Minibinder design against a Mycenaceae NADAR domain-containing protein

The target was a NADAR domain-containing protein from Mycenaceae.

Target sequence: MPRTSFVPREFPLRATAPAFVPRRSTLRADAPSFVPRSSFHIQPRQRIYFCPRKEDQYYGFTNWAPHRVKYNDKEYPTSEHLFQAFKYIDNRPDIAEMIRTVSKSSREAFKCSMAHKANQHPDWERMKVSKMEIALWHKFSQNKDLKLKLLGTGDAELINYTDEEFWGVGKGRNELGNVLERVRSSLRGS

Starting binder sequence: SAFERRVEIKRDILEDFLAQAEESGSPAKVAKARELLRRLDRVETNEEISRIHAEGLLVHVGLGQ

All structures and effects on binding described here were computed, not measured in an experiment.

Trial 1 put tryptophan in place of the binder's Ile13, a first-helix residue that rested against the target's Phe20, Tyr49, Tyr161 and Val169. The variant ranked far lower than the starting design. It could not be placed reliably on the target, probably because the indole ring was too large for this mostly aromatic pocket.

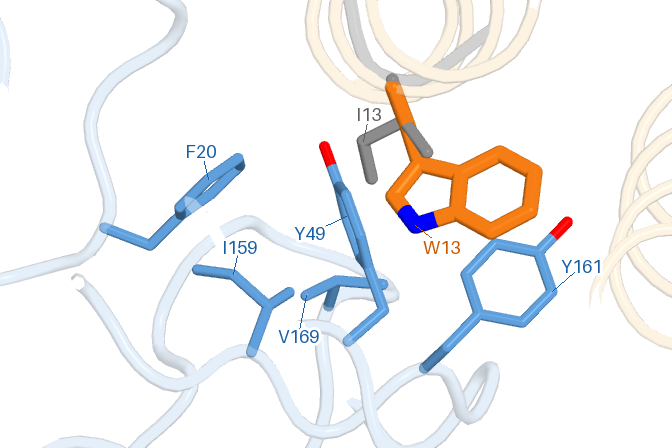
Tryptophan in place of Ile13, overlaid on the earlier pose near target Phe20, Tyr49, Ile159, Tyr161 and Val169, with the old side chain gray, the new one orange and target residues blue. Each close-up shows one of several predicted models, with close polar atoms joined by dashes; the text counts only contacts that most of the models share.

Trial 2 combined phenylalanine in place of Asn46 with glutamate in place of Arg51, third-helix positions that had no consistent contact with the target. Predicted binding was improved, and this design became the current lead. Neither new side chain engaged the target, although the binder's Arg6 now lay against target Gly170. The effect was presumably indirect and could not be assigned to either mutation alone.

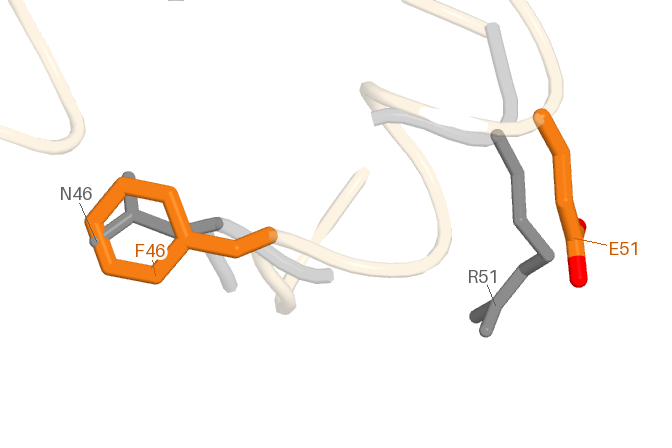
Phenylalanine in place of Asn46 and glutamate in place of Arg51, with no target residue close enough to draw.

Trial 3 introduced leucine in place of Lys10, which formed a salt bridge with target Asp163, and methionine in place of Ile13, which touched target Tyr49, Tyr161 and Val169. The pair ranked far below the current lead and gave no dependable binding geometry. Leucine could not supply the charge, and flexible methionine may have filled the pocket poorly, but their effects were not separated.

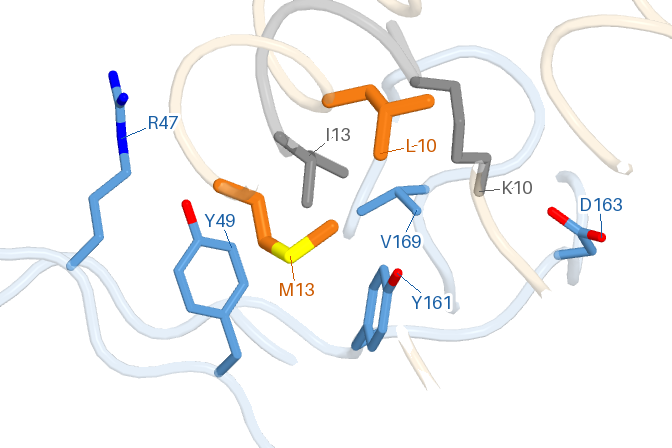
Leucine in place of Lys10 and methionine in place of Ile13, with target Arg47, Tyr49, Tyr161, Asp163 and Val169.

Trial 4 tested valine in place of Gly56, a third-helix residue that only grazed target Tyr161. Predicted binding was sharply reduced, and the binder's placement became uncertain. Glycine's lack of a side chain may have been what let the helix approach the tyrosine.

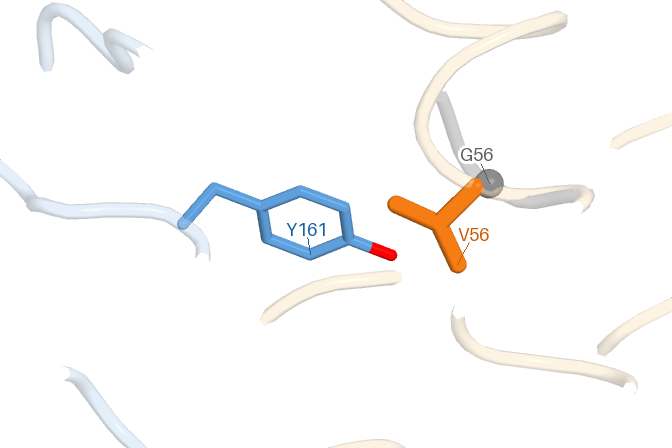
Valine in place of Gly56, overlaid on the earlier pose beside target Tyr161.

In trial 5, tryptophan went in place of Asp16, which lay against target Tyr49 and hydrogen-bonded to it. This design ranked much lower, with no convincing arrangement of the two chains. A bulky ring was probably a poor substitute for a small hydrogen-bond acceptor near the target's arginines.

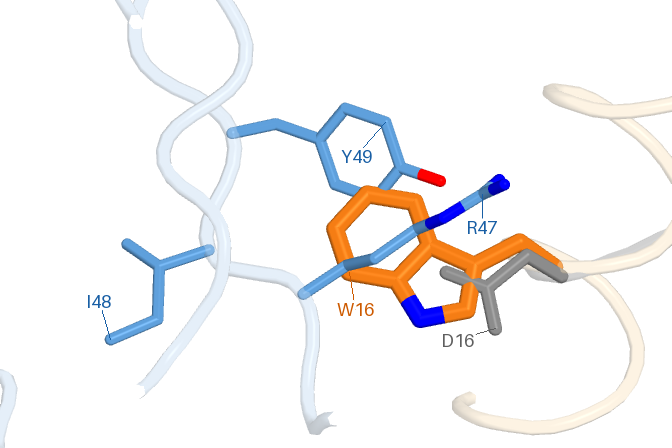
Tryptophan in place of Asp16, overlaid on the earlier pose near target Arg47, Ile48 and Tyr49.

Trial 6 put alanine in place of Leu57, which sat in the third helix against target Cys51 and Tyr161. The variant ranked higher and took over as the current lead. Alanine kept the Tyr161 contact but lost Cys51, while the binder's Val61 gained contact with target Glu55. The smaller side chain may have let the helix settle more comfortably.

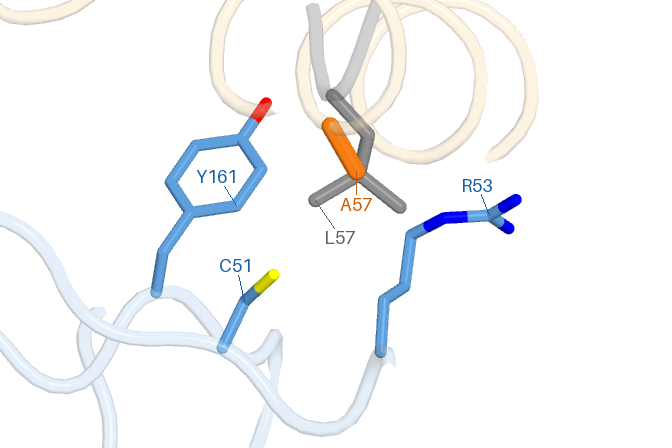
Alanine in place of Leu57, with target Cys51, Arg53 and Tyr161.

Trial 7 tried phenylalanine in place of the neighboring Leu58, which just brushed target Arg53. A large reduction in predicted binding followed, and no reliable pose emerged. So light a contact did not explain this, though the rigid ring may have been hard to accommodate.

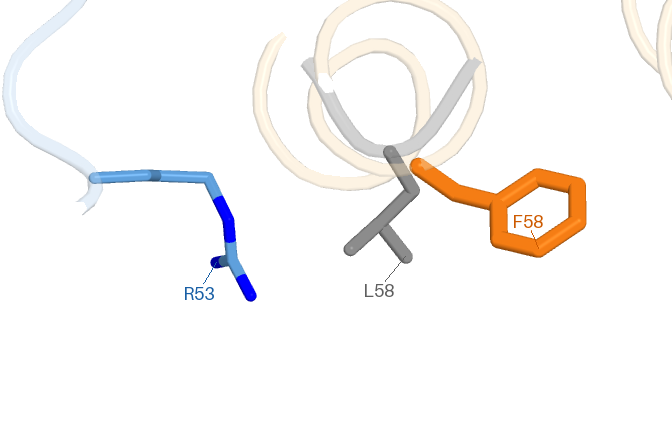
Phenylalanine in place of Leu58, overlaid on the earlier pose beside target Arg53.

Trial 8 used glutamine in place of Lys10, the salt-bridge partner of target Asp163. It ranked far lower, and the binder could not be positioned with confidence. Since glutamine is polar but neutral, this single mutation suggested that the positive charge mattered.

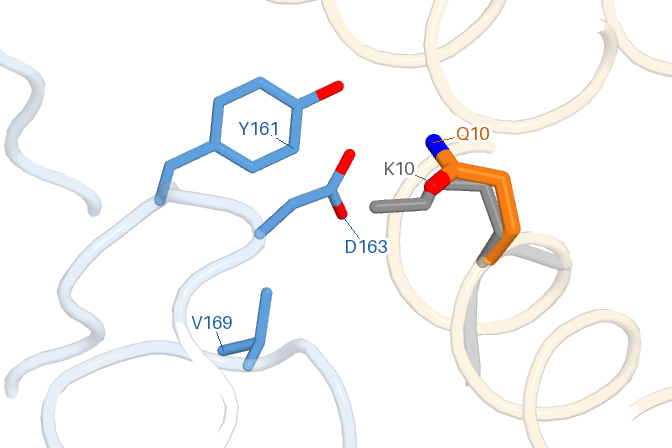
Glutamine in place of Lys10, overlaid on the earlier pose near target Tyr161, Asp163 and Val169.

Trial 9 placed alanine in place of Lys29, a second-helix residue with no regular target contact. Predicted binding was improved, so the mutation joined the current lead. Ala29 also stayed off the interface, but the binder's Leu58 now pressed against target Arg53. Alanine favors helices and may have steadied the fold, though the contacts did not establish a cause.

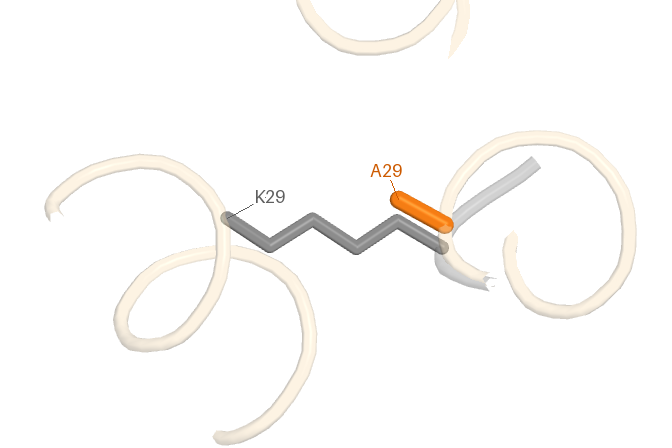
Alanine in place of Lys29, with no target residue within drawing range.

Trial 10 paired lysine in place of Arg11 with histidine in place of Asp12. Arg11 had no lasting target contact, whereas Asp12 touched target Pro22 and Arg23, hydrogen-bonded to the Arg23 backbone and formed a salt bridge with Arg47. The variant ranked lower than the current lead. Neither new residue held a contact, although the binder's Asp16 picked up a salt bridge with Arg47. Losing Asp12 was the likelier cause, but it was not tested alone.

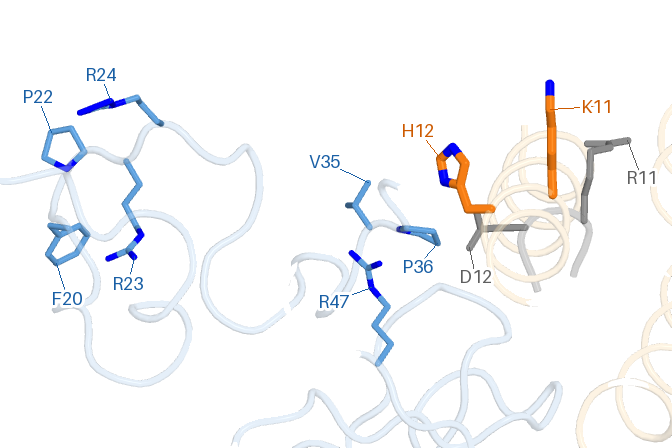
Lysine in place of Arg11 and histidine in place of Asp12, with target residues including Pro22, Arg23, Arg24 and Arg47.

Trial 11 brought in isoleucine in place of Phe17, which contacted target Tyr49 and Tyr161, and lysine in place of Ala57, which touched Tyr161. Predicted binding was greatly reduced. Ile17 retained only Tyr49, while Lys57 stayed against Tyr161 and added a hydrogen bond to it involving the backbone. The binder's His53 lost target Thr162, and its Glu8 and Ile9 gained contacts with target Phe34, Pro36 and Ser38 between them. Lost aromatic packing, crowding at position 57, or both could have been responsible.

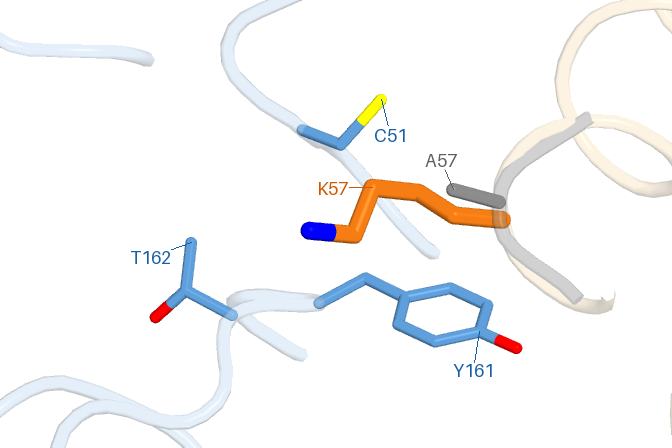
Lysine in place of Ala57, with the earlier binder overlaid on the new pose near target Cys51, Tyr161 and Thr162.

Trial 12 put arginine in place of Lys10, again at the salt bridge to target Asp163. The design ranked lower. Arginine preserved the bridge and added a hydrogen bond to the target's Val169 backbone, and the binder's Ser50 hydrogen-bonded to Asp163. These contacts did not account for the drop. Charge probably softened the loss relative to glutamine, while lysine's slimmer tip may have fitted best.

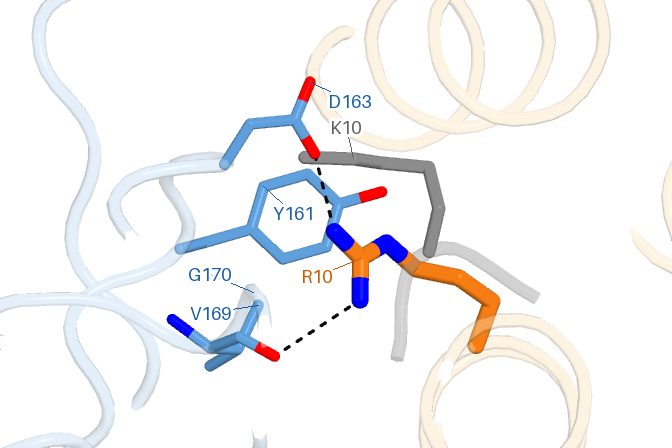
Arginine in place of Lys10, with target Tyr161, Asp163, Val169 and Gly170.

Trial 13 combined asparagine in place of Arg6 with proline in place of Gly56. Arg6 had a salt bridge to target Glu165, and it both touched Gly170 and hydrogen-bonded to its backbone, while Gly56 skimmed Tyr161. The variant ranked far lower and lacked a trustworthy pose. Either mutation might have sufficed, since asparagine is short and neutral, and proline adds bulk and disrupts helices.

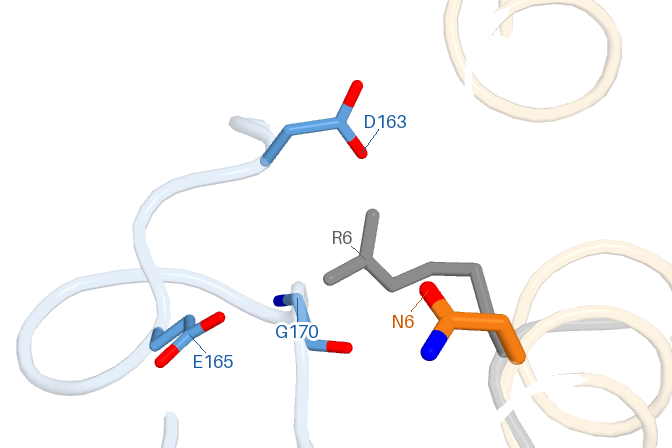
Asparagine in place of Arg6, overlaid on the earlier pose near target Asp163, Glu165 and Gly170.

Trial 14 tested proline in place of Glu8, which lightly touched target Pro22, Arg24, Ser25 and Thr26, together with leucine in place of Ile13, in the pocket of target Phe20, Tyr49, Tyr161 and Val169. Predicted binding was heavily reduced. The binder shifted, leaving Pro8 without a consistent contact and Leu13 touching only Tyr161. Proline may have distorted the first helix, and leucine's different branching may have mismatched the pocket.

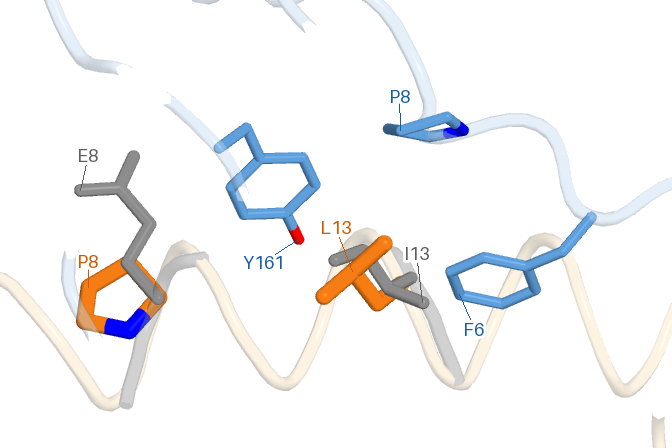
Proline in place of Glu8 and leucine in place of Ile13, with the earlier binder overlaid on the new pose near target Phe6, Pro8 and Tyr161.

Trial 15 put glutamine in place of Leu58, which now rested on target Arg53. Predicted binding was essentially unchanged, and the current lead was kept. Gln58 only brushed Arg53, while the binder's Arg6 gained a salt bridge to target Asp163 and its His53 a hydrogen bond to the Tyr161 backbone. Given the phenylalanine result, size and shape seemed to matter more here than hydrophobicity.

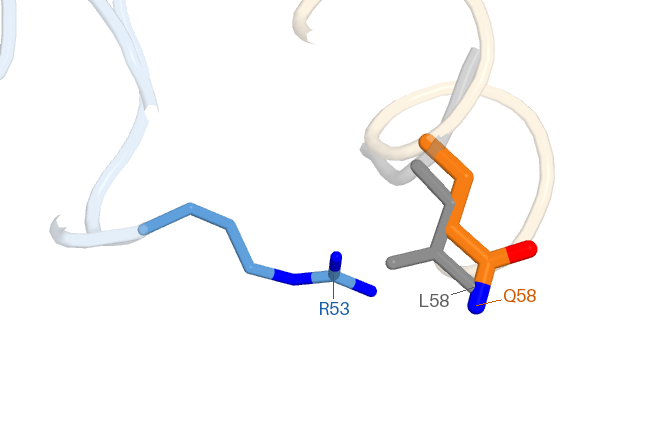
Glutamine in place of Leu58, beside target Arg53.

The best design was the one from trial 9, carrying Ala29, Phe46, Glu51 and Ala57. It ranked far higher than the starting design, and its interface was predicted with confidence.

Final binder sequence: SAFERRVEIKRDILEDFLAQAEESGSPAAVAKARELLRRLDRVETFEEISEIHAEGALVHVGLGQ

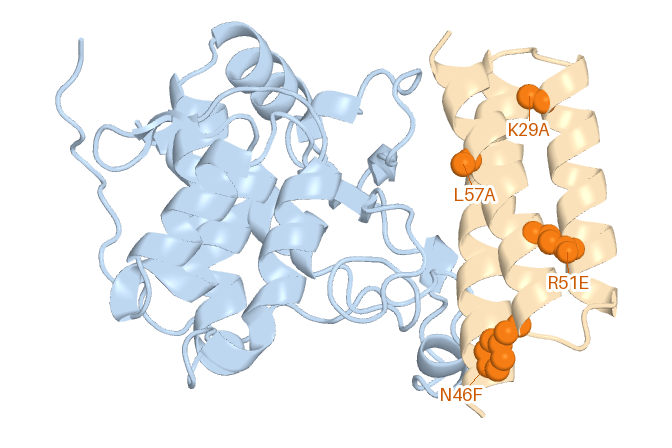
The final complex, with the target pale blue, the binder pale orange and the side chains that differ from the start as orange spheres.

The predictions favored a binder that covered target Tyr49 and Tyr161 with Ile13 and Phe17, and that met the surrounding charges with Lys10 for target Asp163, Arg6 for Glu165, Asp12 for Arg47 and Asp16 for Arg23. Support was clearest at positions 10, 13 and 16, since 6, 12 and 17 were changed only in pairs. In the third helix, His53 and His60 supplied hydrogen bonds to the target but were never varied, and the predictions preferred glycine at 56, alanine at 57 and leucine or glutamine at 58. They disfavored large aromatics at 13, 16 and 58, a neutral residue at 10 and, less certainly, proline within the contacting helices.